# Mutating a nanobody against an archaeal DUF2283 protein

A lone tyrosine is the only aromatic residue in the site studied here, a stretch of strands and loops on a DUF2283 domain-containing protein from Archaea. Aliphatic, small polar and charged side chains make up the rest. The binder is a nanobody.

Target sequence: MEATVENVDKLDVAYDKQRDVLYISFGEPREADESKLTENDIVVRYRHGKVVGLTIISFSKRLPPEH

Starting nanobody: EVQLLESGGGLVQAGDSLRLSCAASGRTVSTFGMGWFRQAPGKEREFVAAISRRGGITYYADSVKGRFTISRDNAKNTVYLQMNSLKPEDTAIYYCAALEDDDDALLFRAEFYDYWGQGTQVTVSS

This is the structural model for those sequences.
Amino acid sequence: MEATVENVDKLDVAYDKQRDVLYISFGEPREADESKLTENDIVVRYRHGKVVGLTIISFSKRLPPEH
Amino acid sequence: EVQLLESGGGLVQAGDSLRLSCAASGRTVSTFGMGWFRQAPGKEREFVAAISRRGGITYYADSVKGRFTISRDNAKNTVYLQMNSLKPEDTAIYYCAALEDDDDALLFRAEFYDYWGQGTQVTVSS
């Protein structure tokens, strides 16, 4: 992936337990003006052509199995 | 509460165009992000297109991009899916859905939608 990401040292993380969705924002959370779903079920959120966050769908199902 | 009713499906030949309508009642479509999904026999329901609550931003599955256009007419409380250059692989039941949350990232997945229509069959013969 060749995307420009700013503010990688200022992550904001929020988990929506009801929907099982993890939101990662690079810097302060900002409104996206475009979103793109990847083949890995991760939505990349953009504002003015820059990546501003990731939305990770089915987050708990990506964790190692309980064993 | 909102009710959604799809119409406009039918049998067409490859290369034809078809316009689906999703009429809403009970609440206005402008308060929702709206999506179209489809389900072919033996497959899971898949994302086709969505339009943001604000109405200016649209999203499409790669398989339909450039051929399908989603639009919204708030005065008629209706969402449309214009389907051009139809292919046999577009054959499916098409569903309209409404999402109350204004997070556009949720528009891509069927499990996040709050309200669903009954579906309309589209069949594309070769």

All structures and outcomes below come from prediction rather than measurement, and real binding may differ. Residues are numbered sequentially along each chain, not by an antibody scheme. Every mutation is in the nanobody, and each mutant is compared with the parent sequence, the best design up to that point. The first parent has no reliably predicted placement on the target.

## 1. Position 112

Valine in place of Phe112, in CDR3, is predicted to be deleterious. A large aromatic ring gives way to a short, branched side chain. Neither version docks with confidence, so contacts cannot explain the decline.

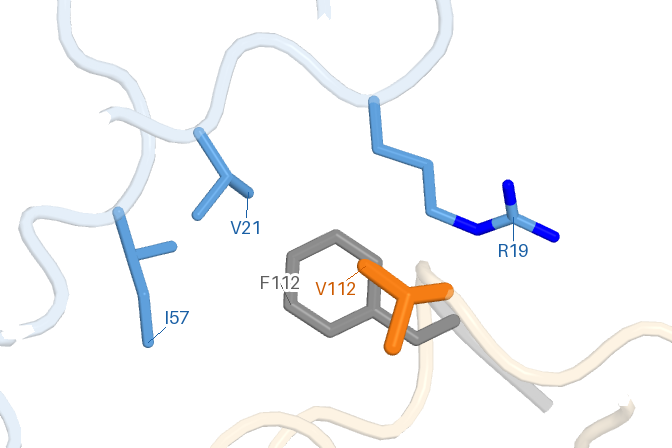
Valine in place of Phe112 near target Arg19, Val21 and Ile57, with the old side chain gray, the new one orange and target residues blue. In every panel, a dashed line is a polar contact in that particular model; the description keeps to bonds found in a majority of the models.

## 2. Positions 105 and 108

With histidine in place of Ala105 and aspartate in place of Phe108, the mutant comes out behind in the prediction. CDR3 gains bulk at one position and trades a ring for a charge at the other. The pose remains uncertain, and the effects cannot be separated.

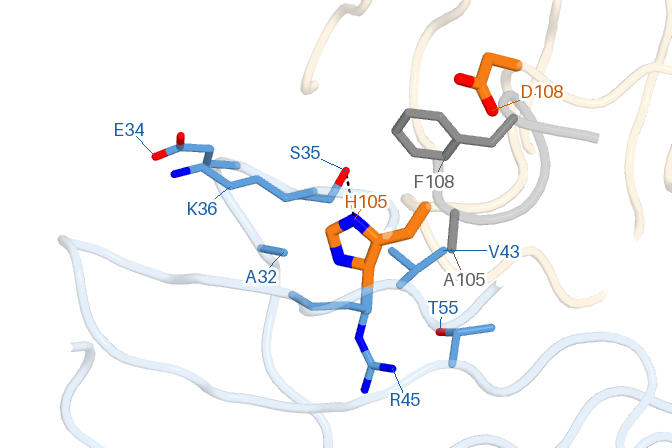
Histidine in place of Ala105 and aspartate in place of Phe108, with target Ser35, Val43, Arg45 and Thr55.

## 3. Positions 103 and 108

Asparagine in place of Asp103, together with isoleucine in place of Phe108, is computed to be unfavorable. These CDR3 mutations are gentler, removing a charge and keeping a hydrophobe, but there is still no dependable interface to show which matters.

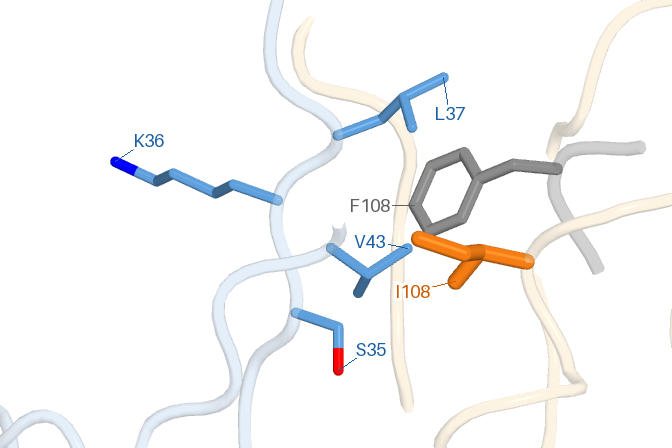
Isoleucine in place of Phe108, with target Ser35, Lys36, Leu37 and Val43.

## 4. Position 59

Valine in place of Tyr59, in CDR2, is predicted to be neutral. Losing the ring and its hydroxyl leaves the placement as uncertain as before, and the parent stays.

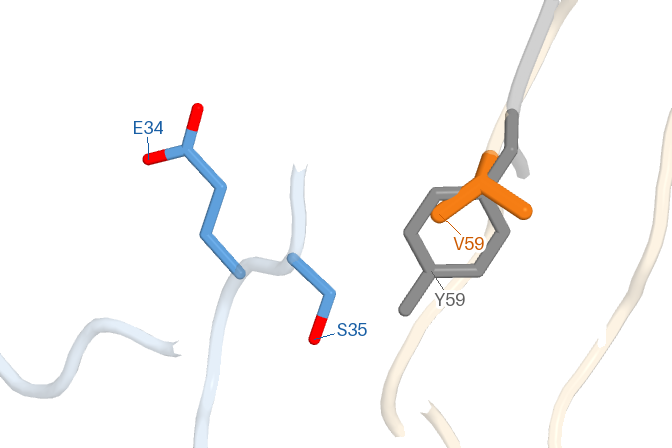
Valine in place of Tyr59, with target Glu34 and Ser35.

## 5. Position 106

The mutant with tryptophan in place of Leu106 is expected to be a weaker binder. The indole adds hydrophobic surface to CDR3 but needs more room. Without a trustworthy pose, the cause is unknown.

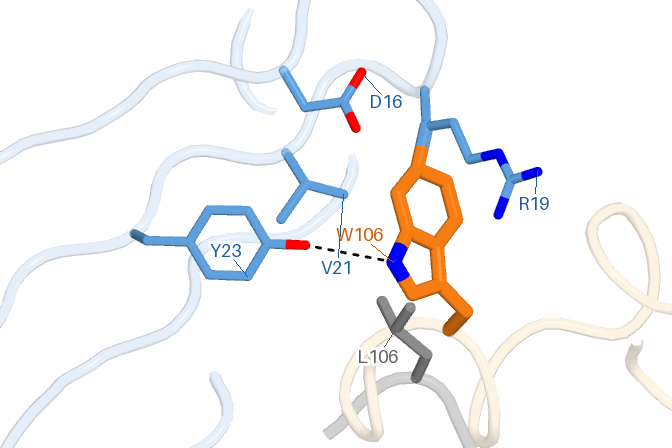
Tryptophan in place of Leu106, with target Asp16, Arg19, Val21 and Tyr23.

## 6. Position 59

Leucine in place of Tyr59 comes out about level with the parent. As with valine, an aliphatic side chain here does not settle the nanobody on the target, and it is not kept.

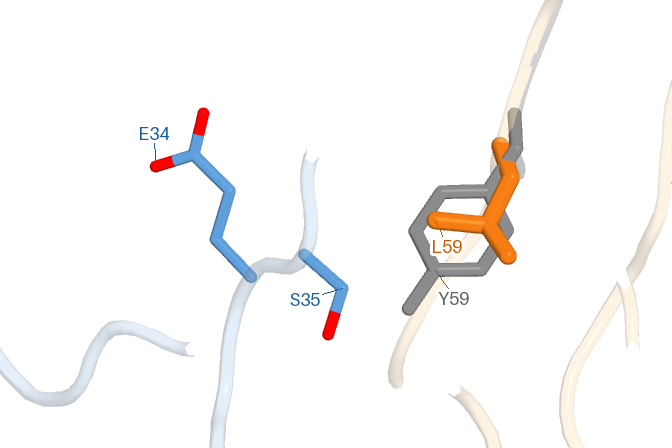
Leucine in place of Tyr59, with target Glu34 and Ser35.

## 7. Positions 103 and 112

With asparagine in place of both Asp103 and Phe112, the mutant is predicted to bind worse. CDR3 loses a charge and a hydrophobic ring, and its placement stays unresolved. Either mutation could be responsible.

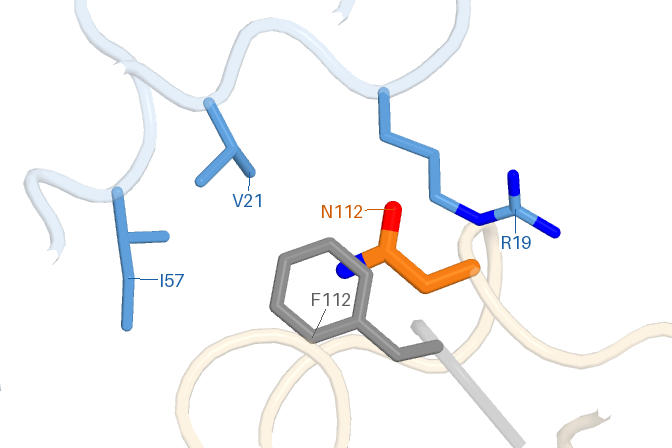
Asparagine in place of Phe112, with target Arg19, Val21 and Ile57.

## 8. Position 105

Serine in place of Ala105 is computed to be strongly favorable. For the first time, the nanobody takes up a confident pose. Ser105 sits against the target's strand residues Val43 and Thr55 and forms a hydrogen bond with the threonine.

The only chemical difference is a hydroxyl. A plausible inference is that serine supplies the polar partner that alanine cannot, while staying small enough to lie close to the strands. This mutant becomes the parent sequence.

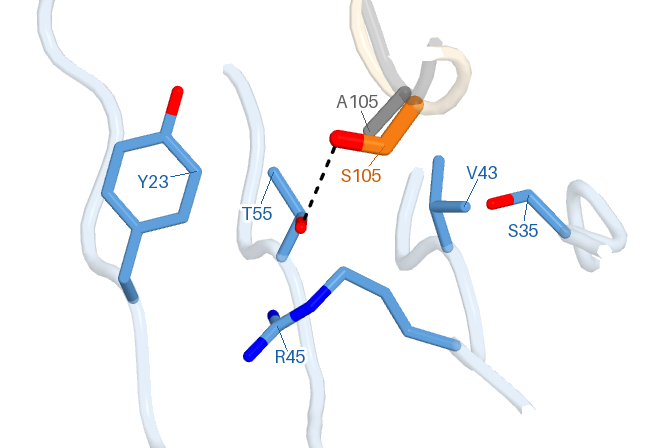
Serine in place of Ala105, with target Tyr23, Ser35, Val43, Arg45 and Thr55.

## 9. Position 57

Arginine in place of the nanobody's Ile57, in CDR2, is predicted to be beneficial. Isoleucine only grazes target Asp33, whereas the longer arginine rests against it. A positive side chain probably suits this acidic stretch of the target, which includes Glu31 and Glu34, although no salt bridge from Arg57 is modelled. The parent now carries Ser105 and Arg57.

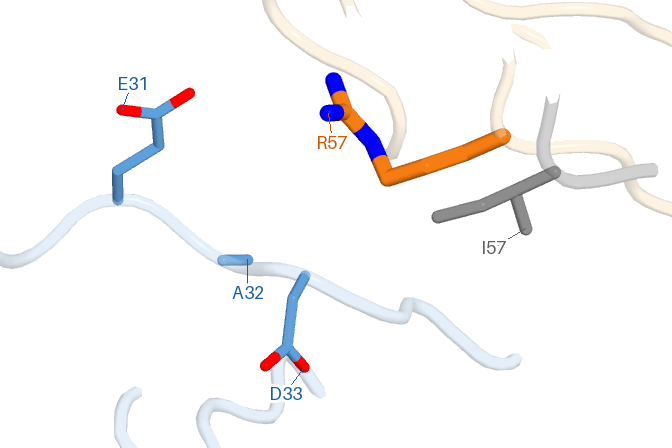
Arginine in place of nanobody Ile57, with target Glu31, Ala32 and Asp33.

## 10. Positions 54 and 105

Tyrosine in place of both Arg54 and Ser105 comes out far behind in the prediction. In the parent, Arg54 of CDR2 makes a salt bridge with target Glu31, and Ser105 bonds to target Thr55. The mutant no longer docks convincingly. Lost charge pairing and added bulk are both plausible causes, and this pair cannot distinguish them.

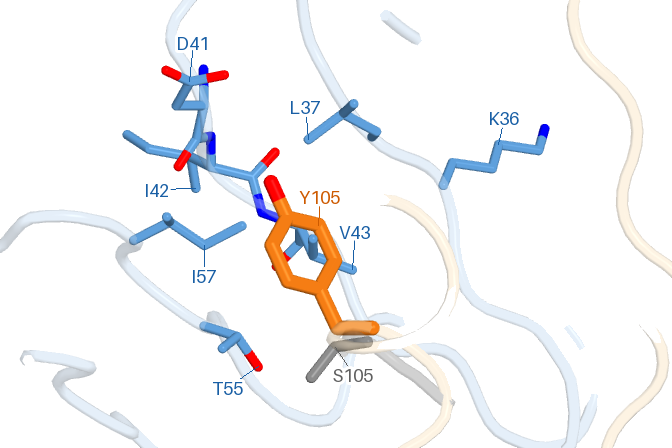
Tyrosine in place of Ser105, laid onto the parent's pose, with target Leu37, Val43, Thr55 and Ile57.

## 11. Position 112

Methionine in place of Phe112 is expected to give a much weaker binder. The phenylalanine lies across target Arg19, Val21 and Ile57. Methionine keeps Arg19 and Val21 but loses the isoleucine. Elsewhere, nanobody Leu106 picks up target Val21, while the salt bridge from Arg54 to target Glu31 disappears. The flexible chain may hold this patch less firmly, with effects that reach CDR2.

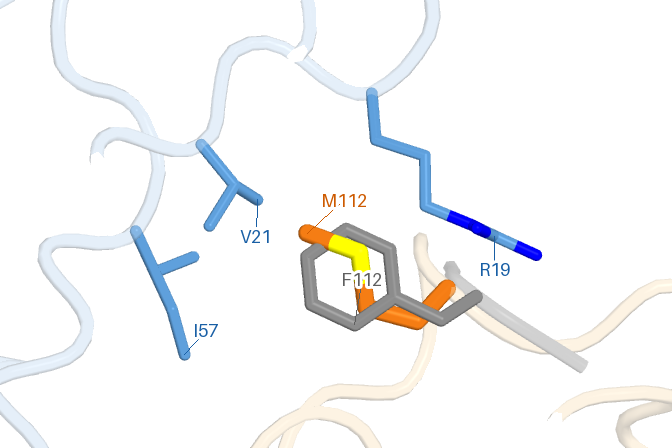
Methionine in place of Phe112, with target Arg19, Val21 and Ile57.

## 12. Position 105

With phenylalanine in place of Ser105, the nanobody is predicted to bind far worse. The hydroxyl that bonds to target Thr55 is gone, and so is the well-defined pose. A ring here is damaging even with Arg54 intact, which suggests little room beside target Val43 and Thr55 and fits the earlier mutants carrying histidine or tyrosine.

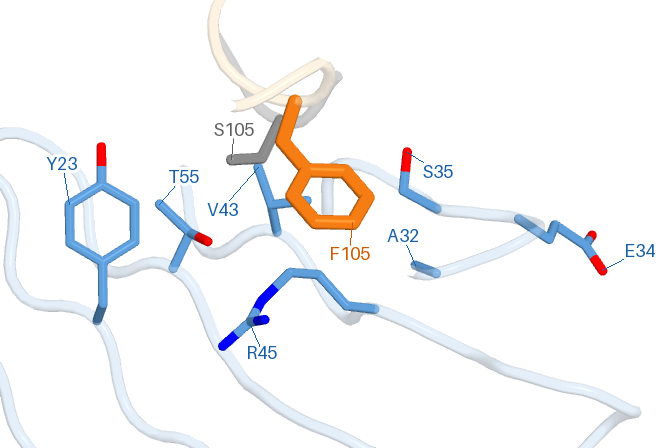
Phenylalanine in place of Ser105, with target Tyr23, Ser35, Val43, Arg45 and Thr55.

## 13. Positions 101 and 111

Alanine in place of Asp101, with glutamine in place of Glu111, comes out ahead in the prediction. Asp101 forms a salt bridge with target Arg19, which alanine merely brushes. Gln111, like the glutamate, makes only glancing contact with target Ile57 and Ser58, and nanobody Arg109 stops leaning on that isoleucine.

The contacts do not explain the gain. Removing negative charge from an acidic CDR3 may help against a site with several carboxylates, but neither mutation can be credited alone. Both join the parent.

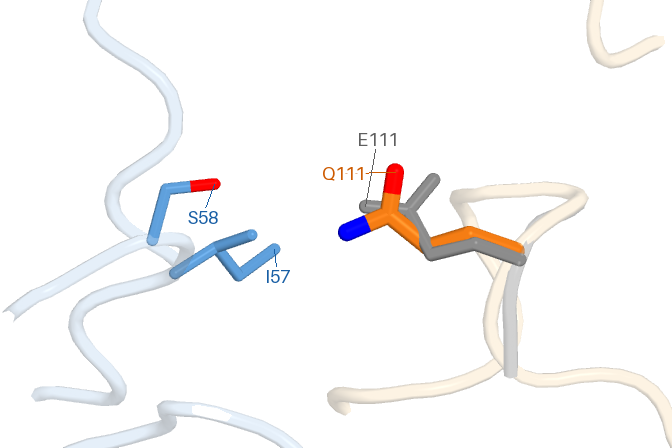
Glutamine in place of Glu111, with target Ile57 and Ser58.

## 14. Position 112

Leucine in place of Phe112 is computed to make little difference. It keeps target Ile57 but gives up Arg19 and Val21. Other nanobody residues may compensate: Leu106 reaches target Val21, Ser105 meets target Arg45, and Gln111 hydrogen-bonds to target Ser58. A ring is apparently not essential, and holding target Ile57 may be what separates leucine from methionine, though their parents differ. Phe112 stays.

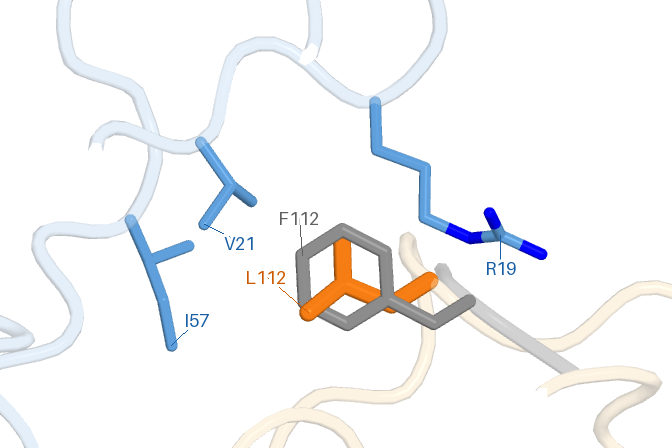
Leucine in place of Phe112, with target Arg19, Val21 and Ile57.

## 15. Position 106

Aspartate in place of Leu106 is predicted to be severely deleterious. Leucine rests against target Arg19, and with aspartate the nanobody's placement becomes uncertain. A nearby arginine does not guarantee that an acid will suit. Leucine may be using the arginine's aliphatic stem, and the earlier tryptophan result hints that size matters too.

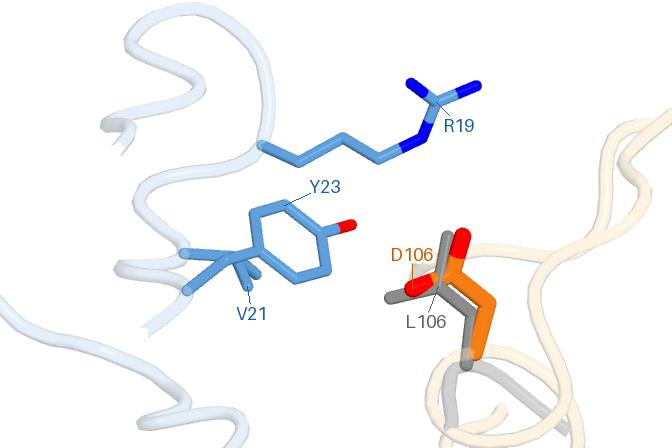
Aspartate in place of Leu106, laid onto the parent's pose, with target Arg19, Val21 and Tyr23.

## 16. Position 108

Tyrosine in place of Phe108 is computed to be unfavorable. Phenylalanine nestles among target Ser35, Leu37 and Val43. Tyrosine retains the latter two and exchanges the packing against Ser35 for a hydrogen bond to its backbone. That bond may not repay the cost of desolvating a hydroxyl in a largely nonpolar spot.

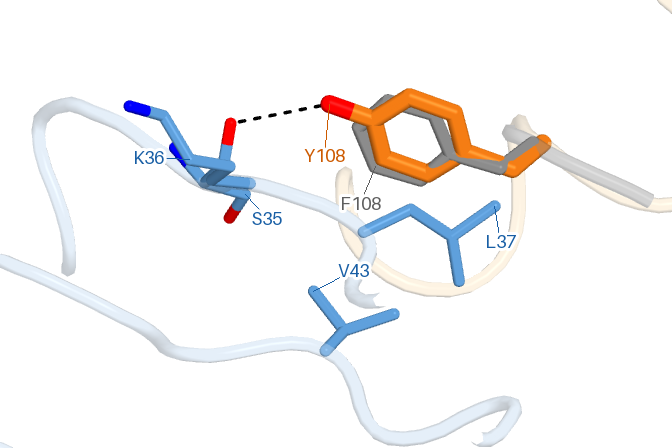
Tyrosine in place of Phe108, with target Ser35, Lys36, Leu37 and Val43.

## 17. Position 105

The mutant with aspartate in place of Ser105 is expected to be a weaker binder. Aspartate preserves serine's contacts with target Val43 and Thr55, hydrogen bond included, and adds a hydrogen bond to Ser35 and a salt bridge with Arg45. These richer contacts do not account for the decline. Burying a charge here may cost more than the new bonds return.

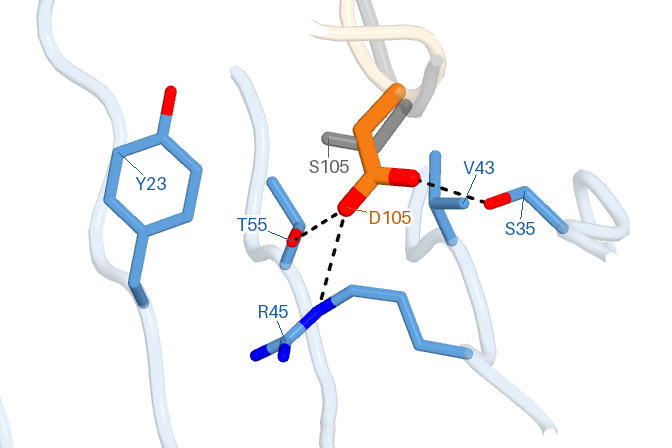
Aspartate in place of Ser105, with target Tyr23, Ser35, Val43, Arg45 and Thr55.

## 18. Positions 103 and 109

With tyrosine in place of Asp103 and glutamine in place of Arg109, the mutant is predicted to bind much worse. Position 103 still touches target Tyr23 but loses its hydrogen bond to it. At 109, a salt bridge with target Asp41 becomes a hydrogen bond, and glutamine also contacts target Ile57. Nanobody Leu106 gains target Val21, but Arg54 loses its bridge to target Glu31. The combined polar losses probably matter, though their shares are unknown.

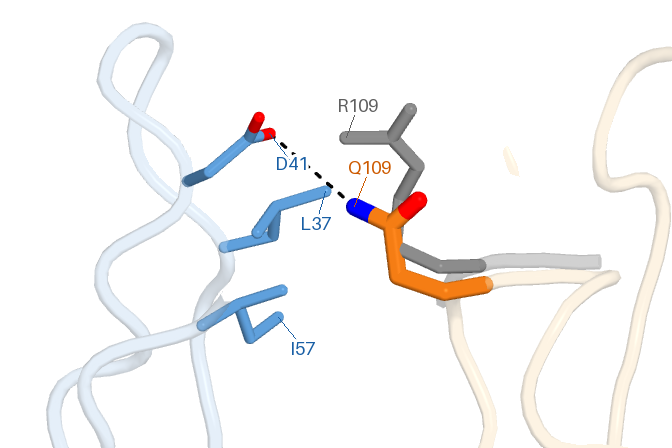
Glutamine in place of Arg109, with target Leu37, Asp41 and Ile57.

## 19. Position 109

Lysine in place of Arg109 is predicted to be neutral. Both form a salt bridge with target Asp41, suggesting that a positive charge with enough reach matters more than the guanidinium shape. The parent keeps its arginine.

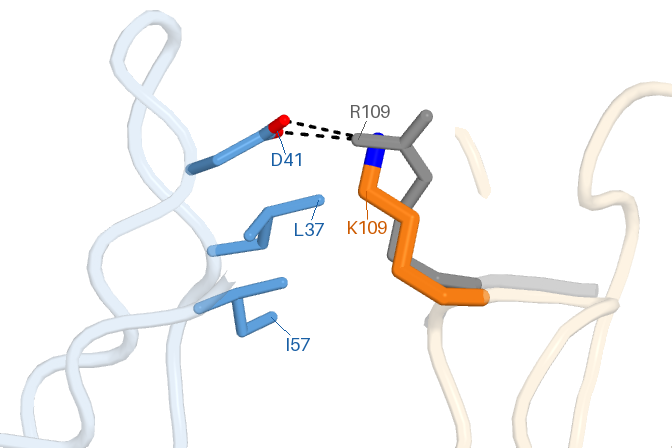
Lysine in place of Arg109, with target Leu37, Asp41 and Ile57.

## The best design

The best design carries serine in place of Ala105, arginine in place of Ile57, alanine in place of Asp101 and glutamine in place of Glu111. It has a confidently modelled interface and is predicted to bind far better than the starting nanobody.

Final sequence: EVQLLESGGGLVQAGDSLRLSCAASGRTVSTFGMGWFRQAPGKEREFVAAISRRGGRTYYADSVKGRFTISRDNAKNTVYLQMNSLKPEDTAIYYCAALEADDDSLLFRAQFYDYWGQGTQVTVSS

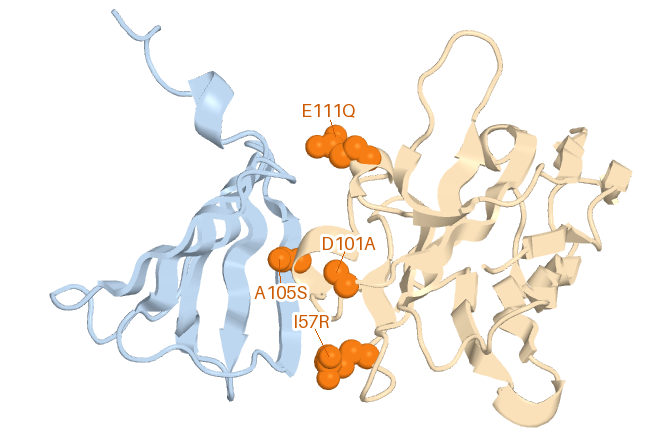
The final complex, with the target pale blue, the nanobody pale orange and side chains that differ from the start as orange spheres.

## What the target wants

The predictions favor a small, uncharged hydroxyl at nanobody position 105, lying against target Val43 and hydrogen-bonded to Thr55. Around it in CDR3 they favor hydrophobic side chains: leucine at 106 against target Arg19, phenylalanine at 108 among target Ser35, Leu37 and Val43, and phenylalanine or leucine at 112 in contact with target Ile57.

Positive side chains suit the target's acids in these models: arginine or lysine at 109 for Asp41, Arg54 for Glu31, and Arg57 beside Asp33. Nanobody Asp103 hydrogen-bonds to target Tyr23, though it and Arg54 are only ever changed alongside other residues. Neutral residues at 101 and 111 are favored as a pair. Nanobody Tyr59 rests on target Ser35, but its value is untested in a confident pose.

The predictions disfavor rings or aspartate at 105, aspartate or tryptophan at 106, tyrosine at 108, and methionine or valine at 112. At 105 and 108, they favor a close, uncharged fit over the extra polar bonds that aspartate and tyrosine provide.